# Nanobody variants against the PH domain protein DDB_G0287875

The target is the PH domain-containing protein DDB_G0287875 from *Dictyostelium discoideum*, and the sequence used here may represent a single domain of it. The site lies mainly on β-strands, with a few loop residues, and presents several arginines and lysines alongside nonpolar and aromatic side chains.

Target sequence: SKGKSGWLLRKRPGRYDKLYSVSKADKYLRLYENEDTDNDPLYELSLENSIIELKQDLHLQLTLGNSERYIFTHESESEIVSWAQELQATMN

Starting nanobody: AVQLQASGGGFVQPGGSLRLSCAASGFRFISYQMGWFRQAPGKEREFVSEIDSIGHWIEYADSVKGRFTISRDNSKNTVYLQMNSLRAEDTATYYCARYEWRDDAFDIWGQGTQVTVSS

The two are predicted to dock like this:
Amino acid sequence: SKGKSGWLLRKRPGRYDKLYSVSKADKYLRLYENEDTDNDPLYELSLENSIIELKQDLHLQLTLGNSERYIFTHESESEIVSWAQELQATMN
Amino acid sequence: AVQLQASGGGFVQPGGSLRLSCAASGFRFISYQMGWFRQAPGKEREFVSEIDSIGHWIEYADSVKGRFTISRDNSKNTVYLQMNSLRAEDTATYYCARYEWRDDAFDIWGQGTQVTVSS
């Protein structure tokens, strides 16, 4: 995997949080408050033994090895599809 | 069977504290965001607080900010609500609920626990 960075919308009850998301070859998805990735991420999500599913209505479901579950989307269909492909490639 | 069992309510004087617990069973608790709601007689059910799967993100209704603290213990399948500096207007039945993202709604509800704040 070559890695990917960009904004994702994380689903919450009644709303979405905009998080700057970074995937690298170390098999982590890091979620930041903004594009300044020199700061600590709000979340470091291990992709080891995770499941990535692209659901209807452009939602990407990430289920971690410990069963934590995160739902993401994006305004662009091509972008959310690209994220699903990148995260799956990182796990391989 | 999917169940949420709320407990810890009671009578307390203004300024007092209570800790509510909500024990979950029948589903993979760590996968779900959870919330607390309350309903006083004659009023609509209102949002109190919500917490994500592991407690990294938390929200509170303005009326309870600074006085209530939501937390969860995923090893015990339990979500908590610590209520401090209680006021008469906090009197209500308190409910815990499980969030289902596909419906953008809370789909499973506990039976509630009564909190009464009176001098």

All structures and binding effects described here are computed predictions, not measurements. Residues are numbered sequentially along each chain, without an antibody numbering scheme.

In the starting model, the binder's CDR1 lies against target S67 and E68. In CDR2, binder D52 and E59 form salt bridges with target R10 and R15, respectively. CDR3 covers target K11 to G14 and sets its W101 against target K55, H59 and I71. Each design is compared with its parent, the best design up to that point.

## E50→V

With E50→V in CDR2, predicted affinity is essentially unchanged, and the parent stays. The glutamate rests against target P13, whereas valine only grazes it. This suggests that neither the charge nor the packing of this glutamate contributes much.

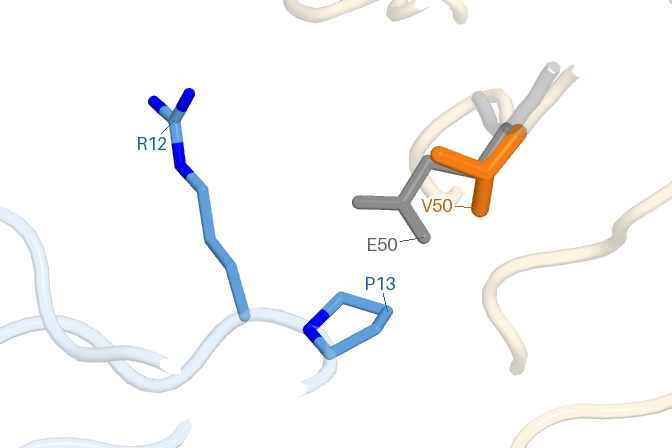
E50→V beside target R12 and P13, with the old side chain in gray, the new one in orange and target residues in blue. The close-ups each come from a single predicted structure, whose polar contacts are dashed; some don't hold up in repeat predictions, and the text doesn't count them.

## E50→L

E50→L ranks far lower and is dropped. The parent's glutamate contacts target P13, but the leucine variant cannot be placed reliably on the target, so its contacts offer no explanation.

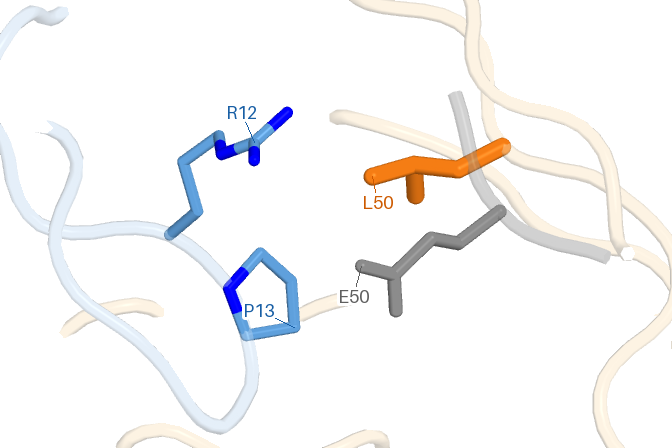
E50→L with target R12 and P13.

## E50→F

Computed binding holds about level with E50→F, which is not carried forward. The ring lies against target R12 as well as P13. Binder S31 gains a hydrogen bond to target R69, and binder H56 gains bonds to target Y43 and Y70. However, binder Q33 and D52 lose their hydrogen bonds to the target's K11 backbone and Y43, and binder I30 leaves target E68. These gains and losses may cancel.

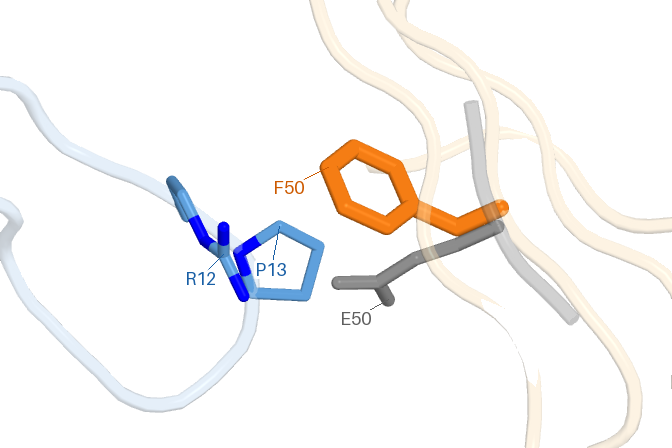
E50→F with target R12 and P13.

## E50→D

E50→D is predicted to strengthen binding, and this design becomes the parent. Where glutamate only leaned on target P13, aspartate forms a salt bridge with target R12. Hydrogen bonds also appear from binder W57 to target R12 and D17, and from the binder's S31 backbone to target R69. Since the charge is unchanged, the shorter side chain probably positions its carboxylate better for the arginine.

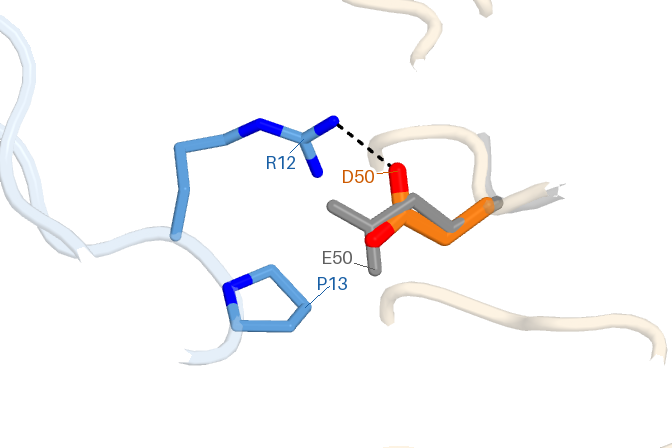
E50→D with target R12 and P13.

## H56→T/E59→N

Predicted affinity falls steeply with H56→T/E59→N, and neither CDR2 mutation is kept. In the parent, binder H56 hydrogen-bonds to the backbone of target L42 and sits against Y43, while binder E59 pairs with target R15. The variant has no dependable binding geometry. Losing the ring or the charge could be responsible, but the pair does not separate them.

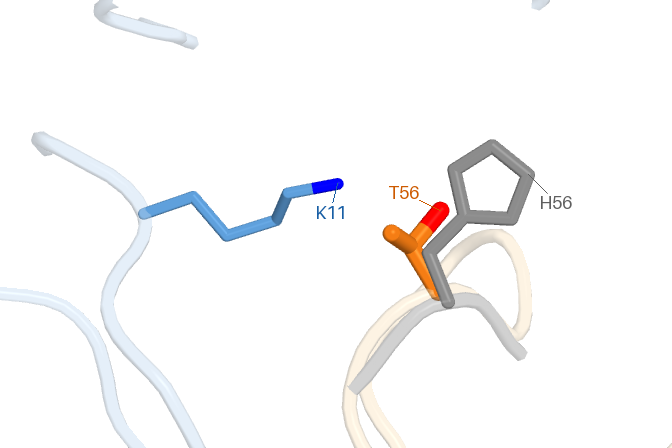
H56→T with target K11, the parent superimposed on the new pose.

## D52→S

The D52→S design is predicted to bind far worse, so aspartate stays. Binder D52 forms a salt bridge with target R10 and a hydrogen bond with Y43, and with serine the modelled complex becomes uncertain. A short, neutral side chain cannot replace the ion pair, which plausibly accounts for the drop.

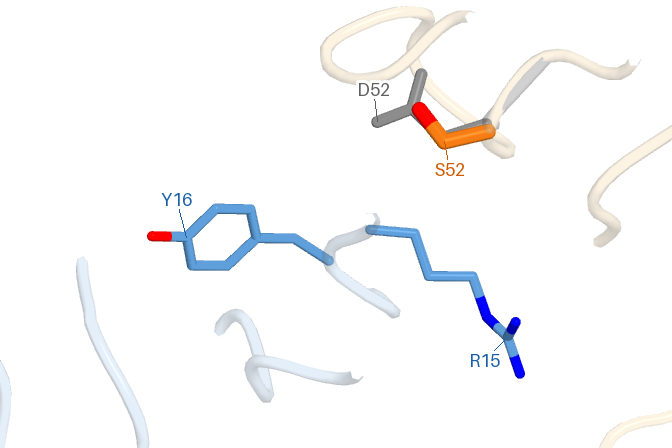
D52→S with target R15 and Y16, the parent superimposed on the new pose.

## E59→W/Y99→E

E59→W/Y99→E ranks far lower and is set aside. It removes both the acid that pairs with target R15 and the CDR3 ring that covers target R12 and P13. No trustworthy pose emerges, and either mutation, or both, could be the cause.

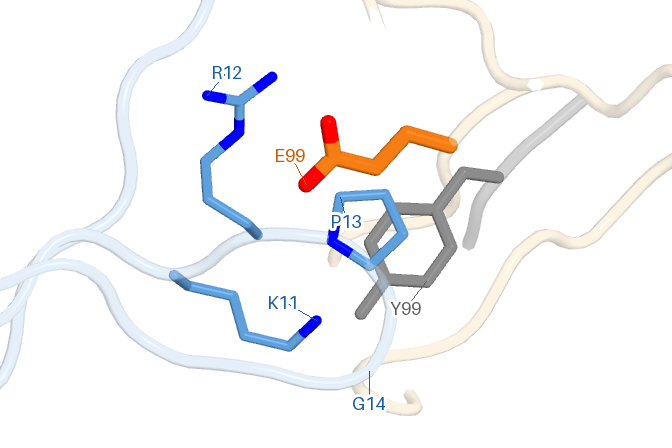
Y99→E with target K11, R12, P13 and G14.

## D50→W/W57→F

D50→W/W57→F ranks about level with the parent, which is retained. Binder W50 trades the salt bridge with target R12 for packing against R12 and P13. Binder F57 still touches target L42 and Y43 but gives up the tryptophan's contacts with R12, D17 and L19. Among other shifts, binder D52 loses its salt bridge to target R10, while binder E59 gains one to target R12. That replacement partner for R12 may help offset the losses.

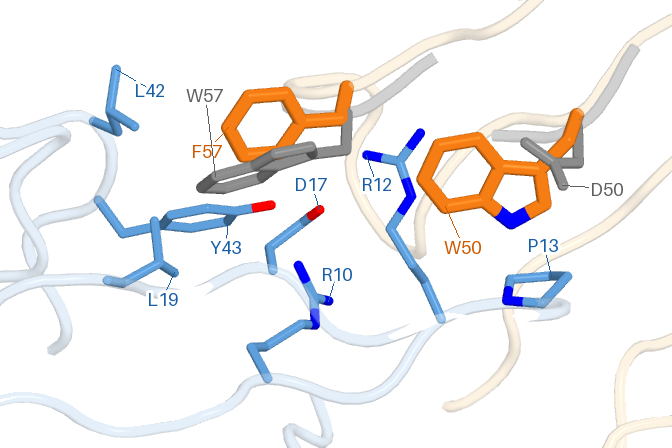
D50→W/W57→F with target R10, R12, P13, D17, L19, L42 and Y43.

## R28→T/E59→D

With R28→T/E59→D, predicted affinity rises, and both mutations pass into the parent. In CDR1, threonine gives up the arginine's hydrogen bond to target S67 and scarcely reaches that residue. Binder D59 forms salt bridges with both target R12 and R15, where glutamate engaged only R15. The added ion pair is a plausible source of the gain, although neither mutation is tested alone.

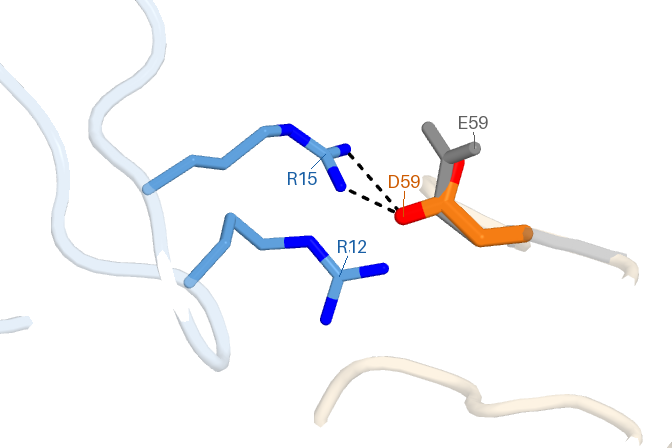
E59→D with target R12 and R15.

## Q33→R

Computed binding goes down sharply with Q33→R in CDR1, and the mutation is discarded. The glutamine hydrogen-bonds to the target's K11 backbone and to R12, whereas the arginine variant finds no convincing pose. A longer, positive side chain probably fits poorly against this basic stretch.

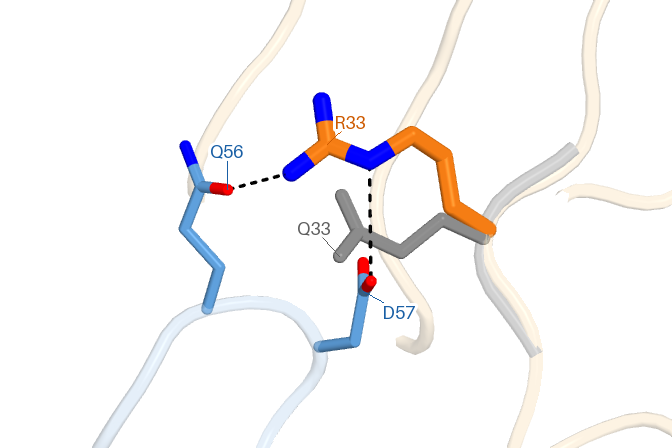
Q33→R with target Q56 and D57, the parent superimposed on the new pose.

## Y32→E/R102→E

Y32→E/R102→E is predicted to weaken binding, so the parent stands. Binder E32 replaces aromatic packing against target R69 with a salt bridge. Binder E102 removes a positive charge near target K55 but makes no lasting contact. Both changes look electrostatically attractive, yet binder D59 loses its salt bridge to target R12, and binder H56 its packing against target Y43. These indirect losses, or the missing tyrosine ring, may outweigh the gains.

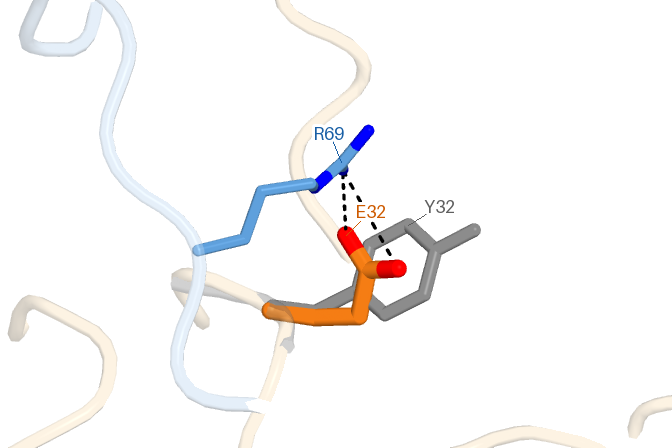
Y32→E with target R69.

## W57→S

The W57→S design is predicted to bind far better and becomes the parent. Serine keeps the backbone hydrogen bond and packing with target R12, gives up contact with L42 and Y43, and adds hydrogen bonds to R12 and R15. Binder D52 also settles against target R12. A small hydroxyl side chain appears to suit these arginines better than a bulky ring, perhaps by leaving them room among the binder's aspartates.

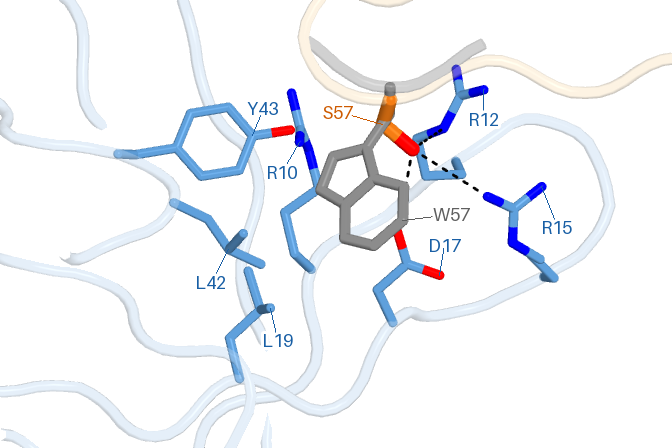
W57→S with target R10, R12, R15, D17, L19, L42 and Y43.

## T28→L/H56→V

Predicted affinity changes little with T28→L/H56→V, and the pair is not adopted. Leucine makes fuller contact with target S67. Valine lies against target L42 and Y43 but lacks the histidine's hydrogen bond to the L42 backbone. Target R69 gains a hydrogen bond with the binder's S31 backbone but also comes near the positive binder R102. The exchanges seem to balance.

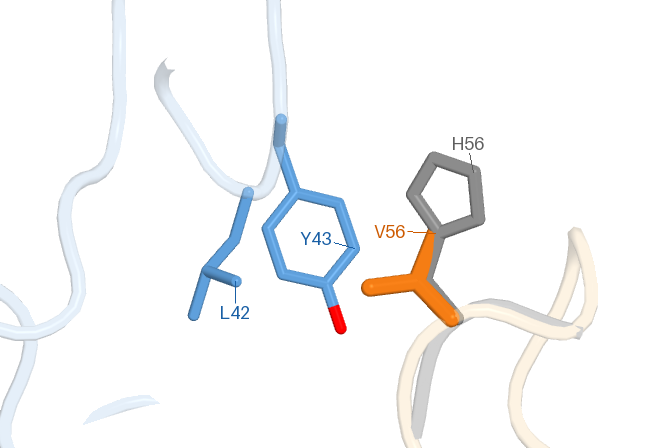
H56→V with target L42 and Y43.

## S31→D/D50→S

S31→D/D50→S ranks far lower and is not kept. In the parent, binder S31 hydrogen-bonds to the backbone of target S67 and touches R69, while binder D50 pairs with target R12 and touches P13. The variant's placement is too uncertain to interpret. Losing the salt bridge may matter, but the change at position 31 could also contribute.

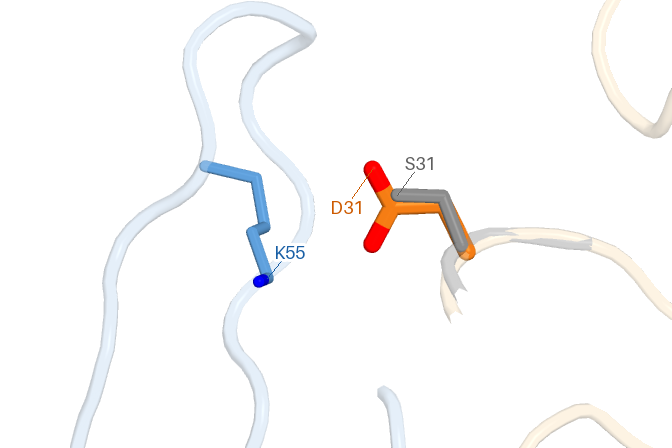
S31→D with target K55, the parent superimposed on the new pose.

## R28→T/E50→D/W57→S/E59→D

The best design overall carries R28→T/E50→D/W57→S/E59→D. It ranks far higher than the starting nanobody, and its interface is predicted with confidence.

Final sequence: AVQLQASGGGFVQPGGSLRLSCAASGFTFISYQMGWFRQAPGKEREFVSDIDSIGHSIDYADSVKGRFTISRDNSKNTVYLQMNSLRAEDTATYYCARYEWRDDAFDIWGQGTQVTVSS

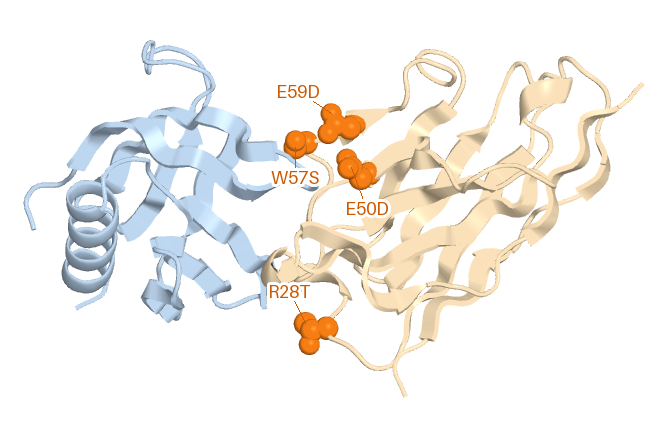
The whole final complex, with the target in pale blue, the binder in pale orange and side chains that differ from the start as orange spheres.

The predictions favor short acidic and polar side chains in CDR2, facing target R10, R12 and R15. Binder D50, D52 and D59 supply the salt bridges, and S57 adds hydrogen bonds, supported by a neutral Q33 in CDR1. Reach appears to matter as well as charge: aspartate outranks glutamate at binder position 50, and does so at 59 in company with R28→T.

Around this core, binder Y99 and F106 hold aromatic rings against target P13, and binder Y32 does the same against target R69. Binder W101 covers target K55, H59 and I71, while binder D104 pairs with target K11. None of these is mutated alone, so their value is inferred from modelled contacts. Binder positions 28 and 56 tolerate leucine and valine as a pair.

The predictions disfavor arginine at binder position 33, leucine at 50 and serine at 52, as well as the paired mutations that remove the acid at 59. Extra negative charge is not automatically helpful, as Y32→E/R102→E shows. What the models favor is a compact set of carboxylates and hydrogen-bonding groups placed to meet the target's R10, R12 and R15, with the surrounding aromatic packing preserved.